Biochemist: The target is a ribonuclease 3 from Chloroflexota, possibly just one domain of it. Where does our nanobody sit?

Structural biologist: On a mostly helical surface, where a hydrophobic patch adjoins several acidic side chains. All structures and outcomes here are model predictions, untested by experiment.

Biochemist: The target's sequence is: MNEYNKIEKKLNLSFKNLKLLESALNHSSLKNDNALIQSNEILEFIGDSVMYFIISEYIYINDKEQITSGDMSIIRSNIISNETFGMFAKKIHLDKHIKISKGQNKIGISDLMLSNCFEALIGAIYIDSNLENVKKFIFDNFKIEIHDLFSKRPIKNEKMLANESRQKN

The starting nanobody, numbered sequentially rather than by an antibody scheme, is: EVQLVESGGGLVQPGGSLRLSCAASGGTSSSNVMGWFRQAPGKEREFVAAIISTDGSTAYADSVKGRFTISADNSKNTAYLQMNSLKPEDTAVYYCAKKRESKSFDWGQGTLVTVSS

Here is the predicted structure of the unmutated complex.
Amino acid sequence: MNEYNKIEKKLNLSFKNLKLLESALNHSSLKNDNALIQSNEILEFIGDSVMYFIISEYIYINDKEQITSGDMSIIRSNIISNETFGMFAKKIHLDKHIKISKGQNKIGISDLMLSNCFEALIGAIYIDSNLENVKKFIFDNFKIEIHDLFSKRPIKNEKMLANESRQKN
Amino acid sequence: EVQLVESGGGLVQPGGSLRLSCAASGGTSSSNVMGWFRQAPGKEREFVAAIISTDGSTAYADSVKGRFTISADNSKNTAYLQMNSLKPEDTAVYYCAKKRESKSFDWGQGTLVTVSS
Repeated sequence: MNEYNKIEKKLNLSFKNLKLLESALNHSSLKNDNALIQSNEILEFIGDSVMYFIISEYIYINDKEQITSGDMSIIRSNIISNETFGMFAKKIHLDKHIKISKGQNKIGISDLMLSNCFEALIGAIYIDSNLENVKKFIFDNFKIEIHDLFSKRPIKNEKMLANESRQKN
Repeated sequence: EVQLVESGGGLVQPGGSLRLSCAASGGTSSSNVMGWFRQAPGKEREFVAAIISTDGSTAYADSVKGRFTISADNSKNTAYLQMNSLKPEDTAVYYCAKKRESKSFDWGQGTLVTVSS
């Protein structure tokens, strides 16, 4: 059995093109070992933009107070962050599935790598199917976390709060 | 921060061709991915094409495969989108994008492509 068939079942996904899932899990460090490997940078790029649109729509639809564009940007930045996407990646165990070079393995898997891998997975689902299936995957798995982050509005993410605290001191 | 300047949009008849350009300037980027998105009136912005400028790897939306070709000129820090066999459904504002180190994009202003008989 292909290991990616096992992974997609754990994620409750069904890829038409399993090579997209494979590519999403390939960290760019693998190109150091084999330059022909399809790594996840383009899927990450696509996934980032897809998440931007999904979360912006979520905020708009659920806004009962007609928040400003500035407030929308703050709320969106809290949800669309390396911290949040790293948490999402860990919740669905992407740390167990990401493929990295031997050299990178000695350094380890960073939260940024997990965050980027999460976006690449989103990009892969989008390319293999459509935006509506991405929305279903996102809200089936993370609606509680997204709702919690939205409900703290207007808020700043931990990085923004930490930076502001340092600047005020 | 990266500034993106798009050009090459216009009015063209069905079956025609256009070549879009996106020149990036300023700032430093940890990502070598540039791409194109488009937005038709009343529709969501959608992915069109992307390229990794360092190794030439590309991806395309299914709706444009075989008709559109993305390329890059690293010496000019510019991406190109050759659009052939254009259809009325390709009518949209085309946005160039480049990913930052954070979870944000630099976007161009957009260039209008109108395919009309």

What do M34L in CDR1 and A50S in CDR2 do together?

Structural biologist: They give a much poorer predicted binder, with no reliable placement on the target. Originally, the binder's Ala50 rests against target Phe45, which Met34 only grazes. A hydroxyl may suit that nonpolar spot badly, but either mutation could be responsible.

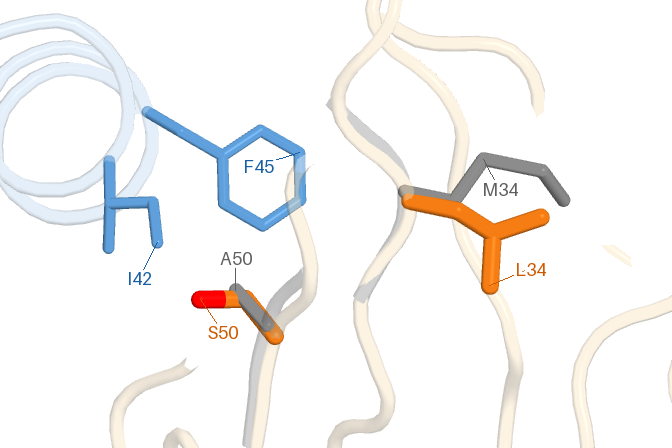
A50S and M34L near target Ile42 and Phe45, with old side chains gray, new ones orange and target residues blue, as in all close-ups. In every panel, a dashed line is a polar contact in that particular model; the text counts only contacts that most of the models share.

Biochemist: Back on the starting design, what about A97P, at the base of CDR3?

Structural biologist: The modelled interface improves. Proline touches target Phe45 more lightly than alanine does, while binder Ala50 shifts from Phe45 toward target Ile42. The contacts don't explain the gain, though proline may steady the loop. This becomes the best design so far.

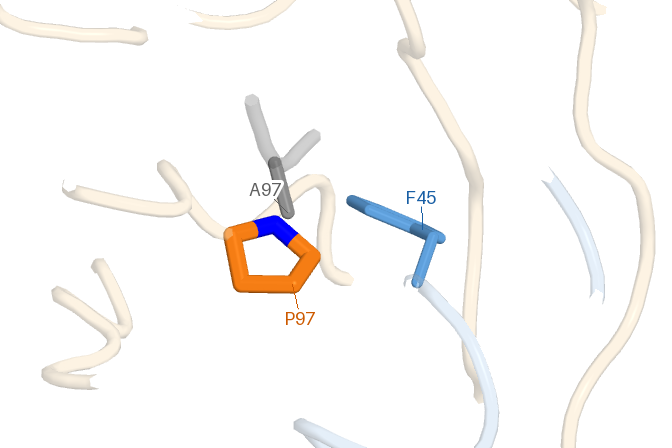
A97P beside target Phe45.

Biochemist: And adding S104G in CDR3?

Structural biologist: It comes out ahead in the prediction. Ser104 has no lasting contact, whereas Gly104 hydrogen-bonds through its backbone to target Asp48, perhaps because glycine allows a closer approach. Binder Lys99 loses its salt bridge to target Glu44, but we carry S104G forward with A97P.

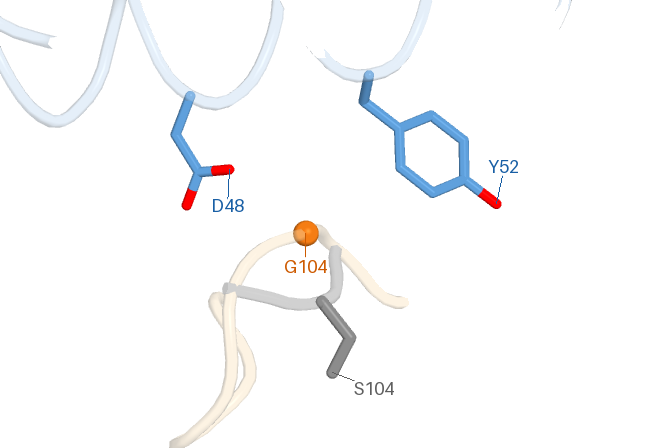
S104G near target Asp48 and Tyr52.

Biochemist: What does D55L do in CDR2?

Structural biologist: It causes a large predicted loss. Asp55 forms a salt bridge with target Lys31. Leucine still lies against that lysine but cannot pair with its charge, which probably matters more.

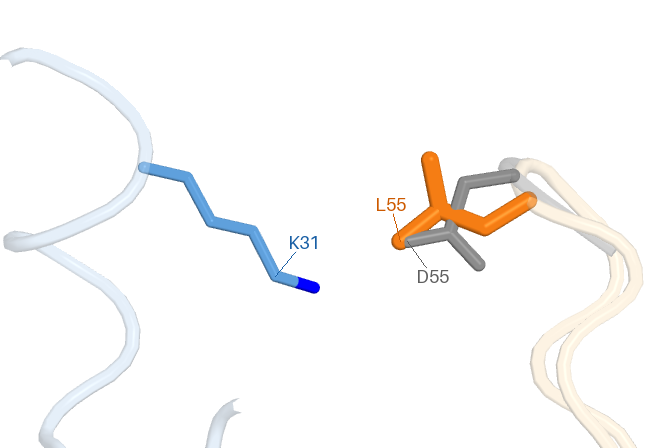
D55L beside target Lys31.

Biochemist: How about A50M with R100V in CDR3?

Structural biologist: The pair is predicted to impair binding severely, and the model cannot settle on a complex. Methionine may crowd the place where Ala50 meets target Phe45. Arg100 has no consistent target contact, but its replacement could still affect the loop.

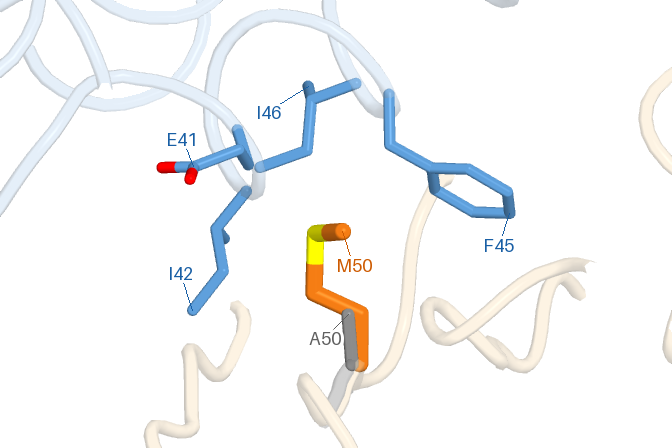
A50M among target Glu41, Ile42, Phe45 and Ile46.

Biochemist: And G35A in CDR1 with A50I?

Structural biologist: That mutant falls far behind in the prediction, with no dependable binding geometry. Gly35 skims target Phe45 and Ala50 leans on it, so both mutations add bulk near the same ring. Crowding is plausible, from either or both.

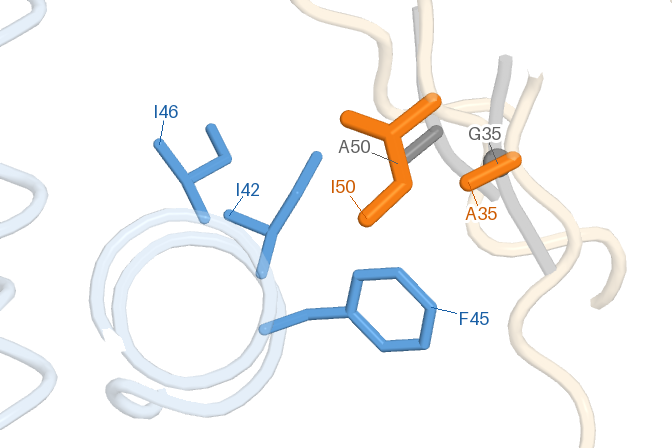
A50I and G35A near target Ile42, Phe45 and Ile46.

Biochemist: What happens with D55Y?

Structural biologist: It is a poorer predicted binder than the best design so far. Tyrosine lies against target Lys31, but that contact apparently cannot replace aspartate's salt bridge.

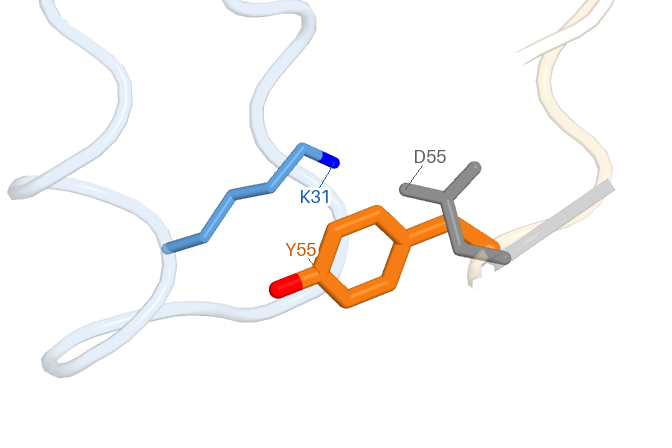
D55Y beside target Lys31.

Biochemist: And G104Y?

Structural biologist: The modelled interface deteriorates. The backbone hydrogen bond to target Asp48 disappears, and tyrosine finds no stable partner. Elsewhere, binder Phe47 gains a backbone hydrogen bond to target Tyr126 and Lys99 regains its bridge to target Glu44, evidently without compensating. This turn seems to favor glycine.

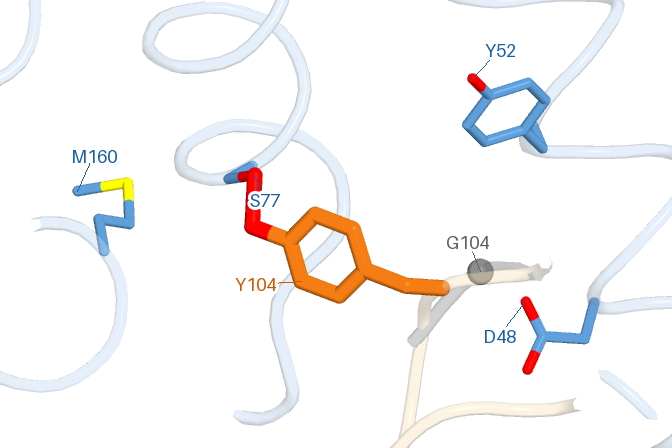
G104Y near target Asp48, Tyr52 and Ser77.

Biochemist: What about K99Y in CDR3?

Structural biologist: That is a predicted loss. In the best design so far, Lys99 touches target Phe45 and forms a salt bridge with Asp48. Tyrosine contacts both and hydrogen-bonds to target Glu44 and Asp48, so the contacts offer no clear explanation. The ring may fit awkwardly among those acids.

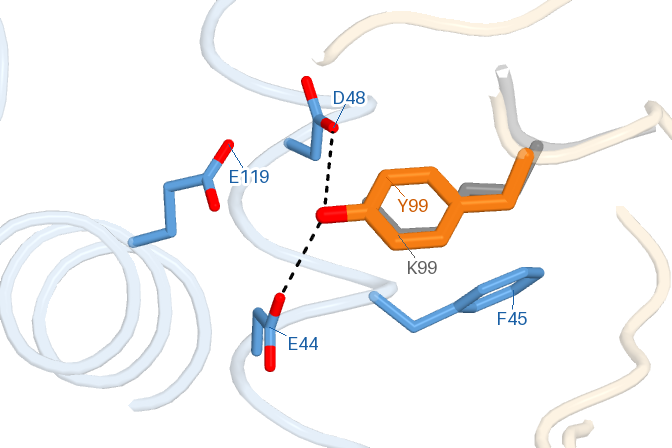
K99Y among target Glu44, Phe45, Asp48 and Glu119.

Biochemist: How do T58S in CDR2 and F105S in CDR3 fare together?

Structural biologist: They are predicted to improve binding. Position 58 just brushes target Ile42 before and after. Phe105 presses on target Phe45, Asp48 and Ser49, while serine only grazes Asp48, Ser49 and Tyr52.

Meanwhile, the binder's framework residues Phe37 and Arg45 gain contact with target Phe53, and its Glu44 moves from Phe53 to target Leu131. Removing the ring may let the framework settle closer, but neither mutation appears alone, so the credit stays with the pair. Both join the best design so far.

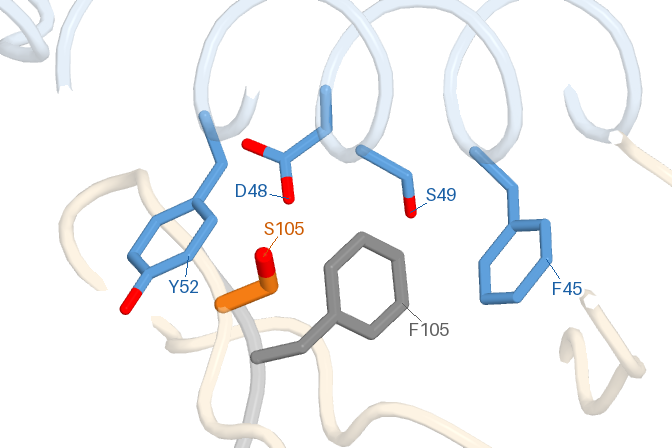
F105S near target Phe45, Asp48, Ser49 and Tyr52.

Biochemist: On that background, what about D55F with S58G?

Structural biologist: It is a far poorer predicted binder, without a convincing docked arrangement. Phenylalanine cannot keep Asp55's salt bridge to target Lys31. Ser58 hardly reaches target Ile42, though glycine could also loosen CDR2.

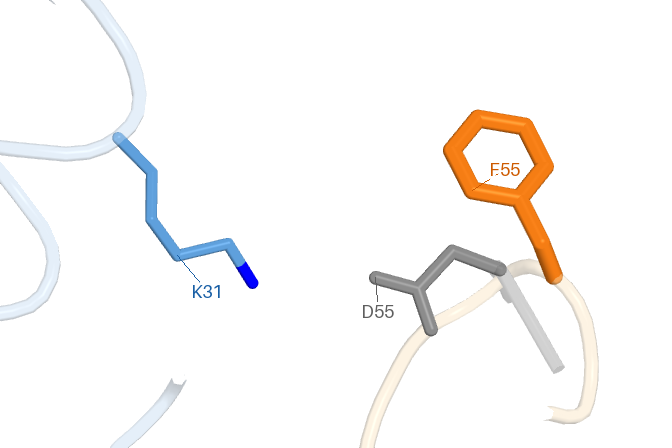
D55F near target Lys31, with the mutant laid onto the earlier design's pose.

Biochemist: And G35K?

Structural biologist: The modelled interface deteriorates sharply, leaving the nanobody's position uncertain. Gly35 lies at the edge of target Phe45, where a lysine would probably force both bulk and charge into a tight hydrophobic space.

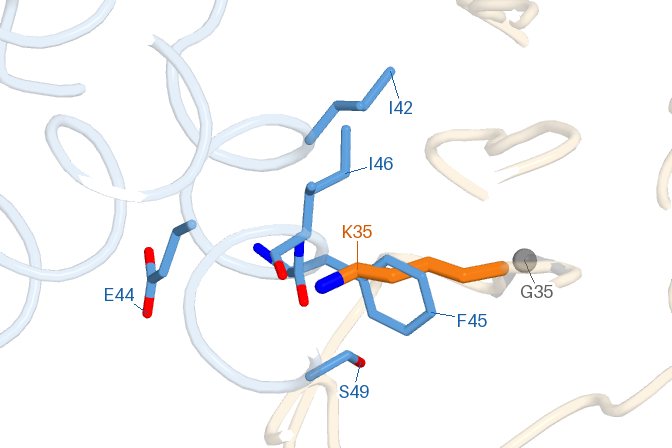
G35K near target Ile42, Phe45 and Ile46, with the mutant laid onto the earlier design's pose.

Biochemist: What does S102N do in CDR3?

Structural biologist: The prediction is essentially unchanged. Ser102 makes a backbone hydrogen bond to target Asn82, whereas asparagine only lightly touches Ile80, Ser81 and Asn82. That bond appears dispensable, though the best design so far keeps serine.

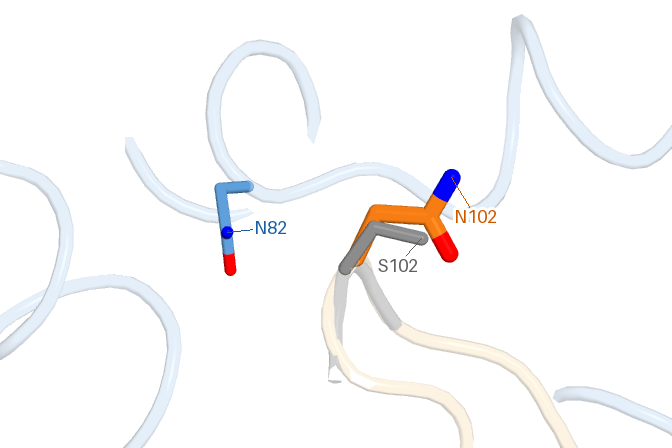
S102N beside target Asn82.

Biochemist: How about A50I with K99L?

Structural biologist: They bring a large predicted loss, and no trustworthy complex emerges. Ala50 now nestles against target Ile42 and Phe45, while Lys99 lies along Asp48 and forms salt bridges with target Glu44 and Glu119. Isoleucine may overfill the first site, and leucine puts a hydrophobic group among acids. Their effects cannot be separated.

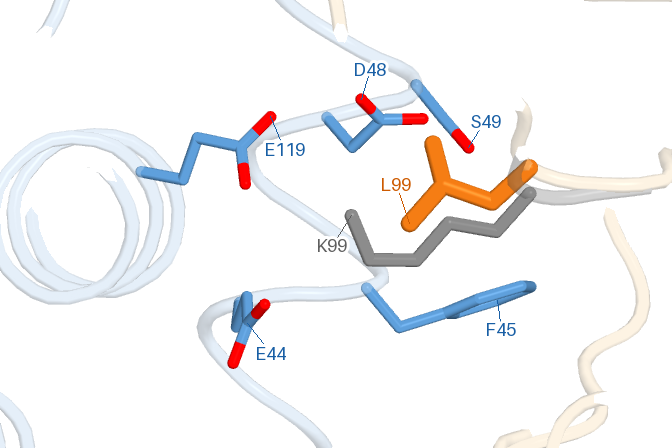
K99L near target Glu44, Asp48 and Glu119, with the mutant laid onto the earlier design's pose.

Biochemist: And A50D alone?

Structural biologist: It comes out far behind in the prediction, with no well-defined binding mode. Replacing alanine's methyl against target Ile42 and Phe45 would bury a larger, charged group in nonpolar surroundings. This single mutation suggests that position 50 is sensitive in its own right.

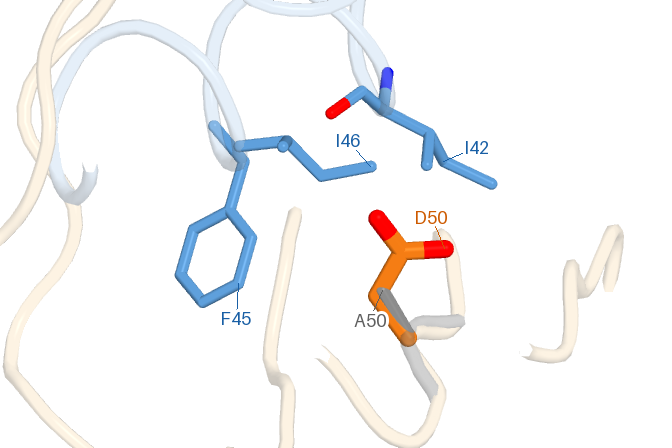
A50D near target Ile42, Phe45 and Ile46, with the mutant laid onto the earlier design's pose.

Biochemist: What about D55F by itself?

Structural biologist: It is predicted to impair binding greatly, again leaving the placement unresolved, so S58G isn't needed for such a loss. Like leucine and tyrosine, phenylalanine removes the charge facing target Lys31, the likely common cause.

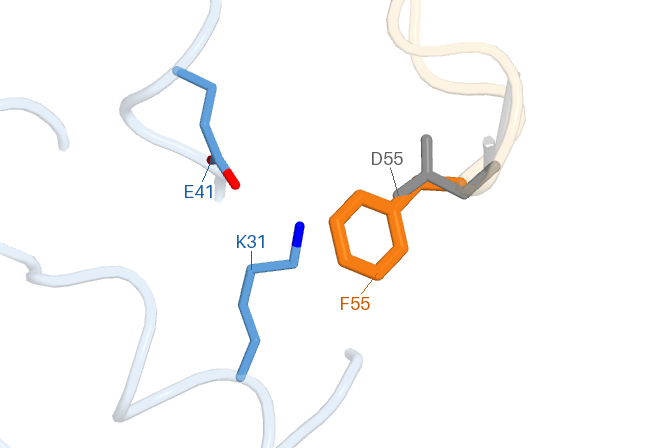
D55F near target Lys31 and Glu41, with the mutant laid onto the earlier design's pose.

Biochemist: And K99A?

Structural biologist: It comes out about level in the prediction. Alanine gives up the salt bridges to target Glu44 and Glu119 and scarcely reaches Asp48. Lys99 stays, but its charge seems optional, so tyrosine's predicted loss more likely reflects bulk or shape.

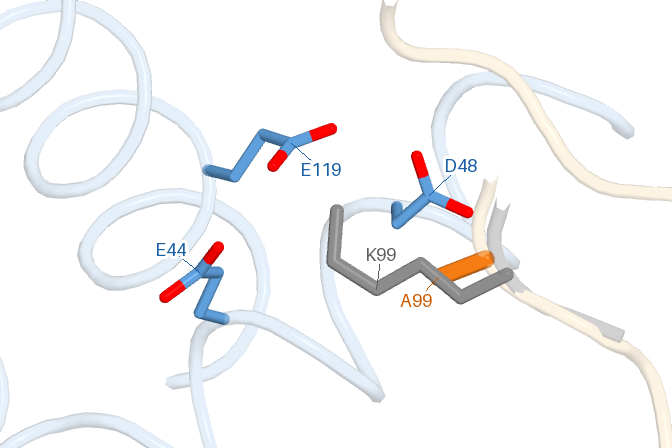
K99A near target Glu44, Asp48 and Glu119.

Biochemist: Which design is best overall?

Structural biologist: The one carrying T58S, A97P, S104G and F105S. It is a far better predicted binder than the start, with a confidently modelled interface.

Its sequence is: EVQLVESGGGLVQPGGSLRLSCAASGGTSSSNVMGWFRQAPGKEREFVAAIISTDGSSAYADSVKGRFTISADNSKNTAYLQMNSLKPEDTAVYYCPKKRESKGSDWGQGTLVTVSS

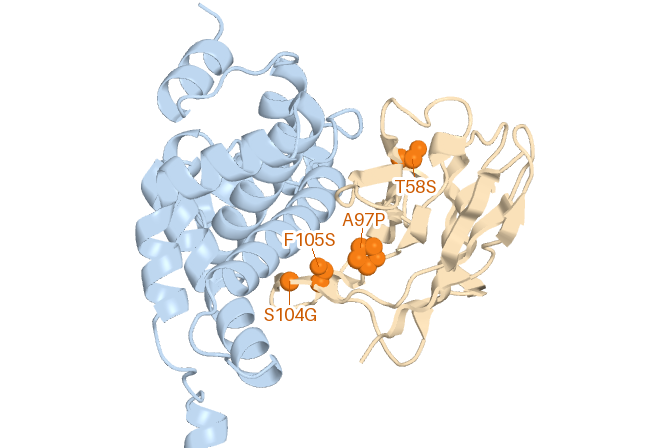
The final complex, with the target pale blue, the binder pale orange and side chains that differ from the start as orange spheres.

Biochemist: So what does this target want from a binder?

Structural biologist: The predictions favor hydrophobic coverage of target Ile42, Phe45, Ile46 and Phe53. Binder Val33, Phe37, Phe47, Ile52 and Trp107 contribute, while Lys103 pairs with target Glu119, although no mutant probes these positions.

Near target Phe45, the predictions favor compact binder residues: Gly35, Ala50 and Pro97. They also favor an acidic side chain at 55 facing target Lys31, glycine at 104 for backbone bonding to target Asp48, and serines at 58 and 105 as a pair. Position 99 accepts lysine or alanine, and 102 serine or asparagine.

They disfavor bulky charged residues at 35, aspartate and probably other larger residues at 50, hydrophobic replacements at 55, and tyrosine at 99 or 104.